Fitting a minibinder to the surface of RibT

The surface of Fructilactobacillus RibT covered by this minibinder mixes oily and charged chemistry. Loops present aromatic and aliphatic side chains, strands supply a leucine and charges of both signs, and helices complete the patch. The 68-residue binder meets it mainly through its second helix.

The target sequence is: MLYRYQKEYEKIVLGILSLSQERSNLEYLKQEIDWYCASDNRNLFIWKDQFNNWAGVIGVETKYDFILLRRITLTPDVNTMFNIFHVLDNLQKIYPDKQIVGTLKNKLIIAKWERNNEQR

The starting binder is: DELIEIVERAIEKSPDPPEARRRFEDLVAYATRMRRTGKPSEESQAEFPAVRRFVVRLVRRGAAREGQ

All structures and outcomes here come from computational prediction, and real binding may differ. Each variant is compared with the reference, meaning the best design so far.

Is the Glu43→Gln variant going to bind the target worse?

Result: Yes, it is predicted to bind worse. In the binder's third helix, Glu43 rests against target Lys63 and Tyr64. Glutamine keeps the Tyr64 contacts, including a hydrogen bond to its backbone, and removes a like charge near target Asp65. It also loses Lys63, which may outweigh that relief.

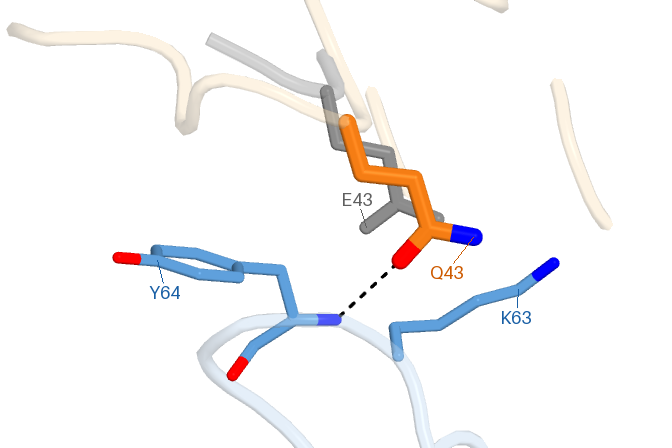
Glu43→Gln beside target Lys63 and Tyr64, with the old side chain gray, the new one orange and target residues blue. In every panel, a dashed line is a polar contact in that particular model; only those that persist from model to model count as bonds in the text.

Consider Pro18→Trp. Does it raise, lower or preserve binding?

Result: It lowers predicted binding. This second-helix proline sits against target Tyr28 and Gln31, whereas tryptophan only grazes them, along with Glu32 and Trp35. Binder Arg22 also loses its backbone hydrogen bond to target Arg70, suggesting that the bulky ring unsettles the helix.

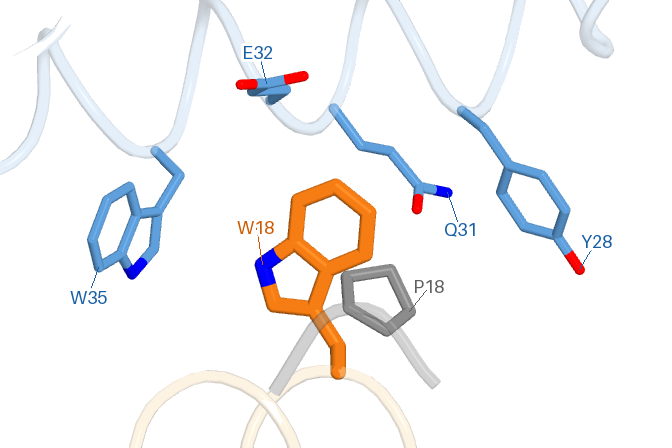
Pro18→Trp with target Tyr28, Gln31, Glu32 and Trp35.

In which direction does Asp26→Ser push binding?

Result: Sharply downward, in the prediction. Midway along the second helix, Asp26 forms salt bridges with target Lys63 and Arg70, despite the target's nearby Glu61. The serine variant cannot be placed reliably, probably because a neutral hydroxyl cannot replace that double charge pairing.

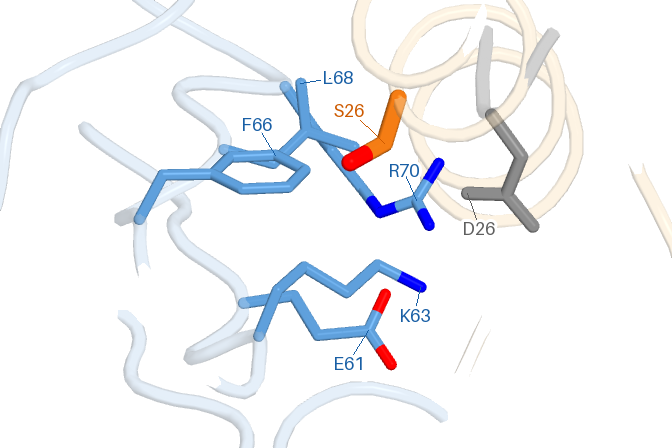
Asp26→Ser laid onto the reference pose, with target Glu61, Lys63 and Arg70.

Imagine a binder that differs from the reference only by Phe24→Leu. How would its affinity compare?

Result: Lower predicted affinity. From the second helix, Phe24 presses against Leu104 in a target loop. The smaller leucine hardly reaches it, so being hydrophobic seems insufficient without the ring's size.

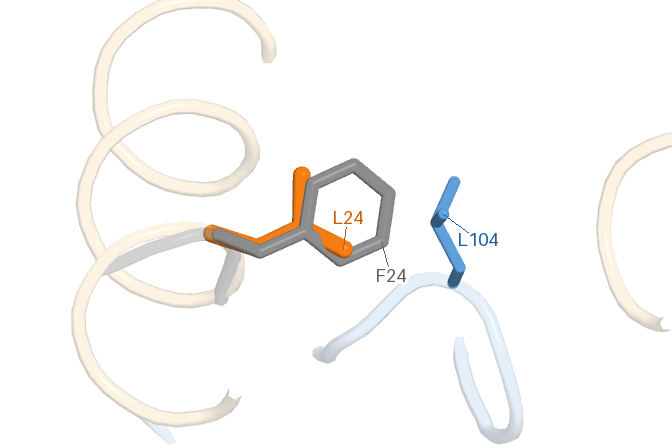
Phe24→Leu beside target Leu104.

Would Arg22→Tyr be a gain or a loss for binding?

Result: A large predicted loss. Arg22, in the second helix, lies against target Trp35 and Arg70 and makes a backbone hydrogen bond to the latter. With tyrosine, no dependable binding arrangement emerges. A rigid ring may fit poorly where a long, flexible chain lies.

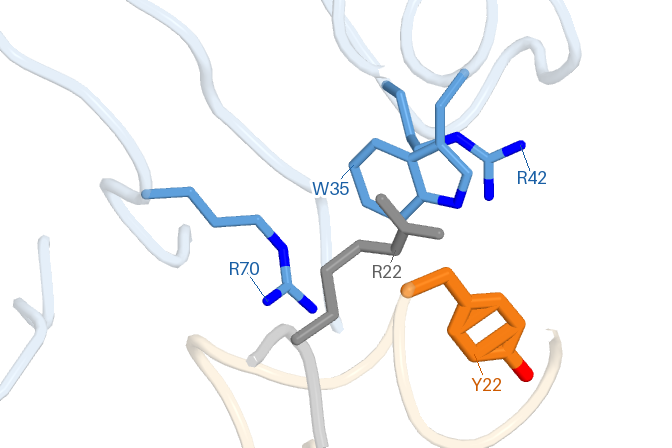
Arg22→Tyr laid onto the reference pose, with target Trp35, Arg42 and Arg70.

Is the Ile4→Tyr variant a better binder than the reference?

Result: No, they are predicted to be on par. Either side chain reaches from the first helix to target Leu104, so the larger ring appears tolerated without adding anything.

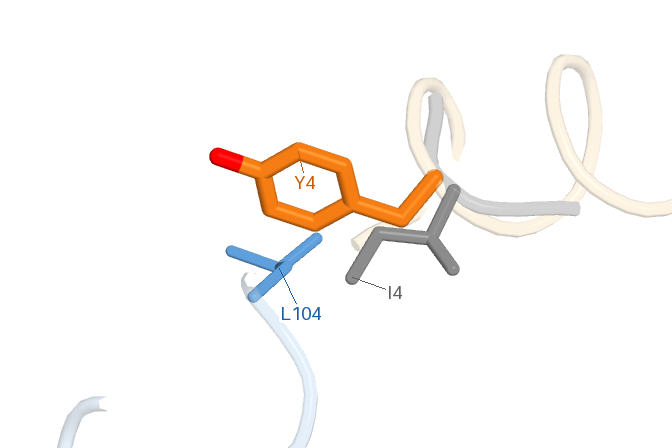
Ile4→Tyr beside target Leu104.

Is the Glu43→Trp variant going to bind worse?

Result: Yes, far worse by prediction. Tryptophan still touches target Tyr64 but gives up the hydrogen bond to its backbone and the contact with target Lys63. Losing that bond, or adding bulk, may explain why the drop is steeper than with glutamine.

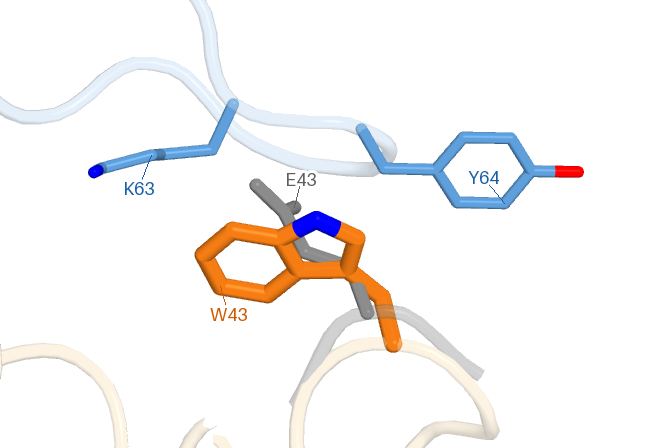
Glu43→Trp with target Lys63 and Tyr64.

Consider Arg33→Met. Does it raise, lower or preserve binding?

Result: It raises predicted binding, and this variant becomes the reference. Late in the second helix, Arg33 touches target Phe66, forms a salt bridge with Asp65, and hydrogen-bonds to Gln99 and the Asp65 backbone. Methionine trades the polar links for simple packing against Asp65 and Phe66.

Meanwhile, binder Ser41 gains hydrogen bonds to target Asp65, although binder Pro18 and Glu43 shed some contacts. An uncharged side chain may suit the neighboring phenylalanine while leaving the aspartate free for another partner.

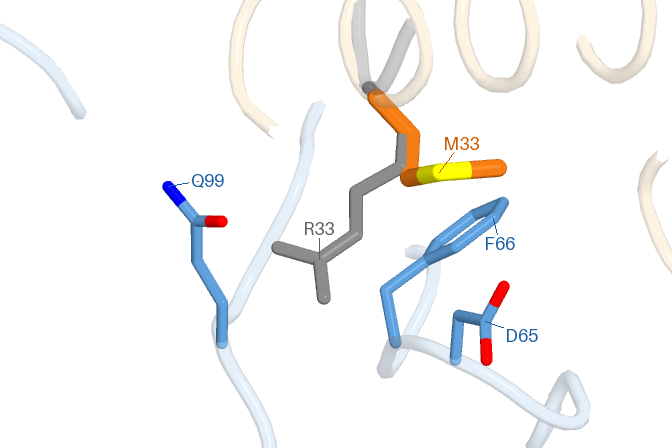
Arg33→Met with target Asp65, Phe66 and Gln99.

In which direction does Ser44→Asp push binding?

Result: Downward, as modelled. In the new reference, third-helix Ser44 hydrogen-bonds to target Asp65. Aspartate touches target Tyr64 but replaces that bond with a negative charge beside another, a likely source of repulsion.

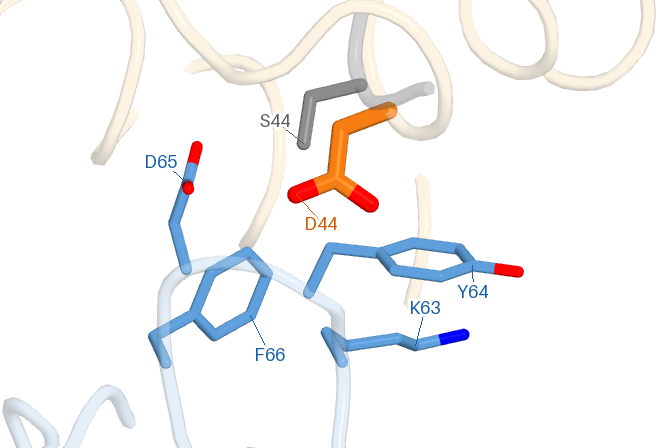
Ser44→Asp with target Lys63, Tyr64, Asp65 and Phe66.

Imagine the reference with only Met33→Tyr changed. How would its affinity compare?

Result: Higher predicted affinity, so Tyr33 is carried forward. Tyrosine keeps the contacts with target Asp65 and Phe66 and also reaches Val101. Its broad ring plausibly helps by spanning two target loops, even though binder Arg36 loses touch with target Gln99.

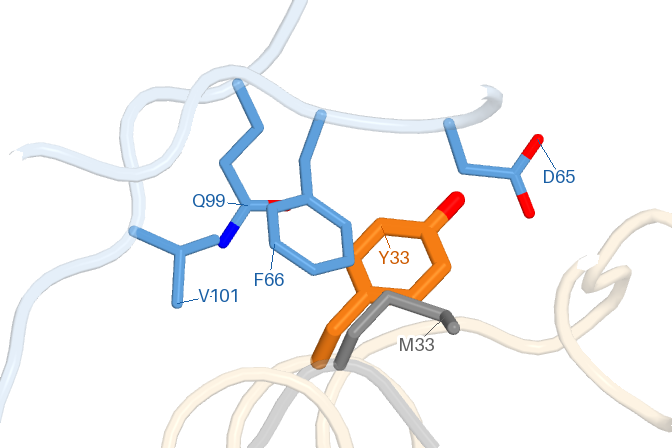
Met33→Tyr with target Asp65, Phe66, Gln99 and Val101.

Would Thr32→Glu be a gain or a loss?

Result: A predicted loss. Glutamate preserves this second-helix position's contact with target Val101 and adds a salt bridge to target Lys107. The contacts alone do not explain the decline.

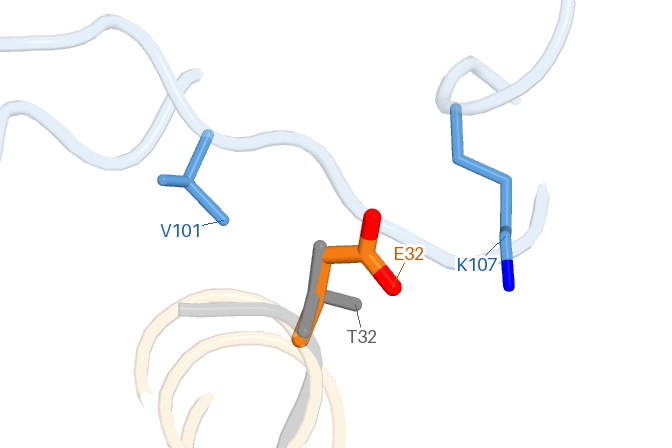
Thr32→Glu with target Val101 and Lys107.

With Tyr33 in place, does Glu43→Gln make a better binder?

Result: No, the two are computed to be about equal. Both side chains simply rest on target Tyr64. Glu43 no longer has a contact with target Lys63 to lose, which may be why the same mutation now carries no clear cost.

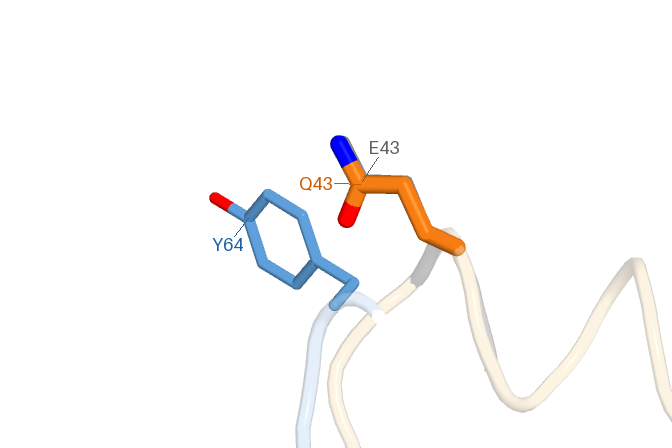
Glu43→Gln beside target Tyr64.

Is the Ser44→Asn variant going to bind better or worse?

Result: Much worse, the prediction says. Asparagine keeps a hydrogen bond to target Asp65, adds one to the Lys63 backbone and touches Tyr64, while binder Ser41 loses its contact with that tyrosine. These changes do not account for so large a drop, though both replacements for Ser44 are larger, hinting at limited room.

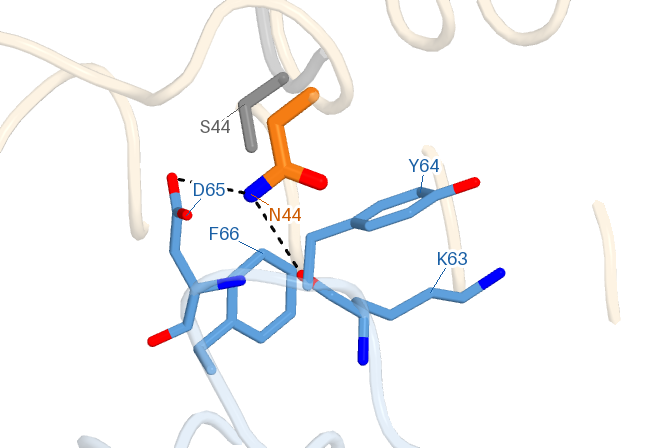
Ser44→Asn with target Lys63, Tyr64, Asp65 and Phe66.

Consider Arg22→Tyr on the current reference. Does it raise, lower or preserve binding?

Result: It greatly lowers predicted binding. This time tyrosine retains the contact with target Trp35 and the backbone hydrogen bond to target Arg70. However, it no longer nestles against Arg70, and binder Pro18 parts from target Tyr28, again suggesting a poor fit for the ring.

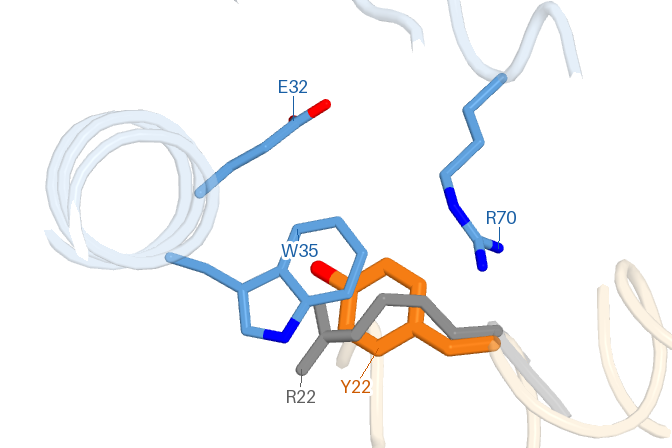
Arg22→Tyr with target Glu32, Trp35 and Arg70.

In which direction does Arg36→Thr push binding?

Result: Nowhere much; predicted binding stays put and the reference stands. Near the end of the second helix, a salt bridge with target Glu114 gives way to a hydrogen bond with target Gln99. The two may be of similar value, or neither may matter much.

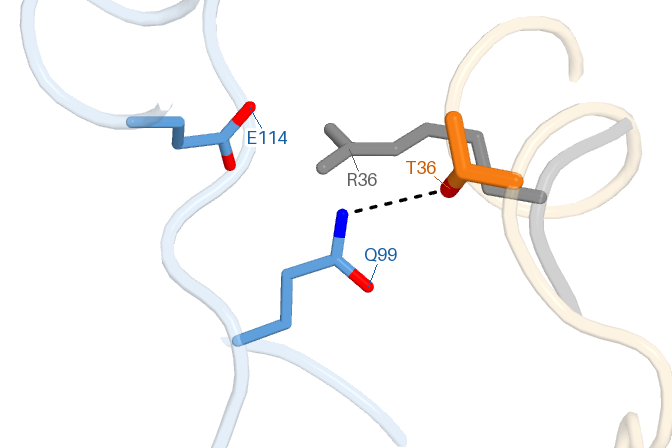
Arg36→Thr with target Gln99 and Glu114.

Imagine changing only Glu25→Trp. How would affinity compare?

Result: Far lower expected affinity. Second-helix Glu25 forms a salt bridge with target Arg70 and lies against target Thr103. Tryptophan leaves the binder's placement uncertain, and either the lost charge or the added bulk could be responsible.

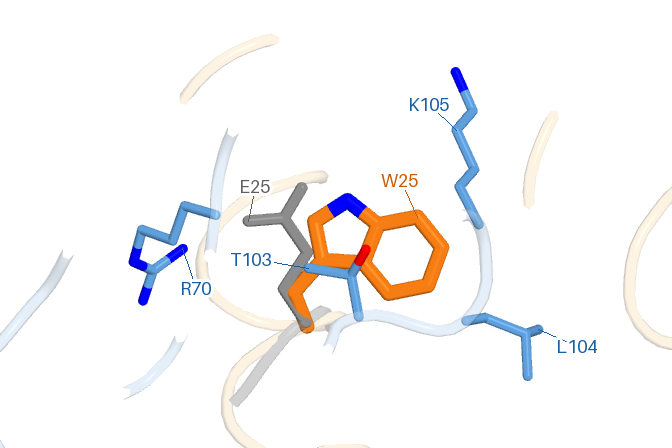
Glu25→Trp laid onto the reference pose, with target Arg70, Thr103, Leu104 and Lys105.

The best design overall differs from the start only by Arg33→Tyr, reached by way of methionine. It is predicted to be a far better binder, with a confidently modelled interface.

Its sequence is: DELIEIVERAIEKSPDPPEARRRFEDLVAYATYMRRTGKPSEESQAEFPAVRRFVVRLVRRGAAREGQ

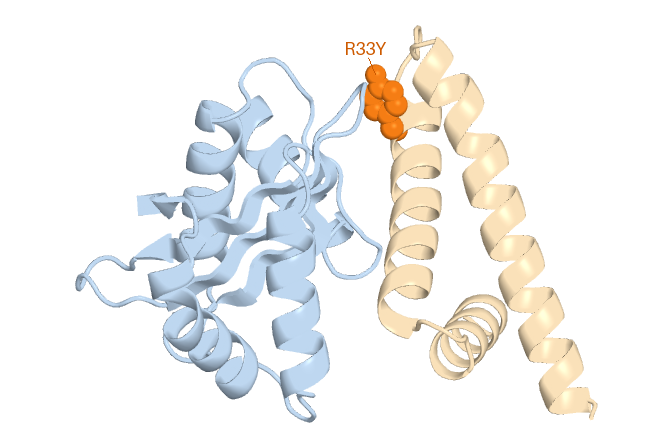
The final complex, with the target pale blue, the binder pale orange and the Arg33→Tyr side chain as orange spheres.

For this face of RibT, the predictions favor a helix that combines acidic anchors with hydrophobic packing. Binder Glu25 and Asp26 pair with target Arg70, Asp26 also engages target Lys63, and the long Arg22 side chain lies against target Trp35. Binder position 33 does best with tyrosine, among the residues tried, spanning target Phe66 and Val101. Binder Phe24 supplies a ring for target Leu104, while the small hydroxyl side chains of Ser41 and Ser44 serve target Asp65.

On the binder, the predictions tolerate tyrosine at 4, threonine at 36 and, with Tyr33 present, glutamine at 43. They disfavor replacing either acidic anchor, shrinking Phe24, enlarging Ser44, putting glutamate at 32, and introducing bulky aromatics at 18, 22 or 43.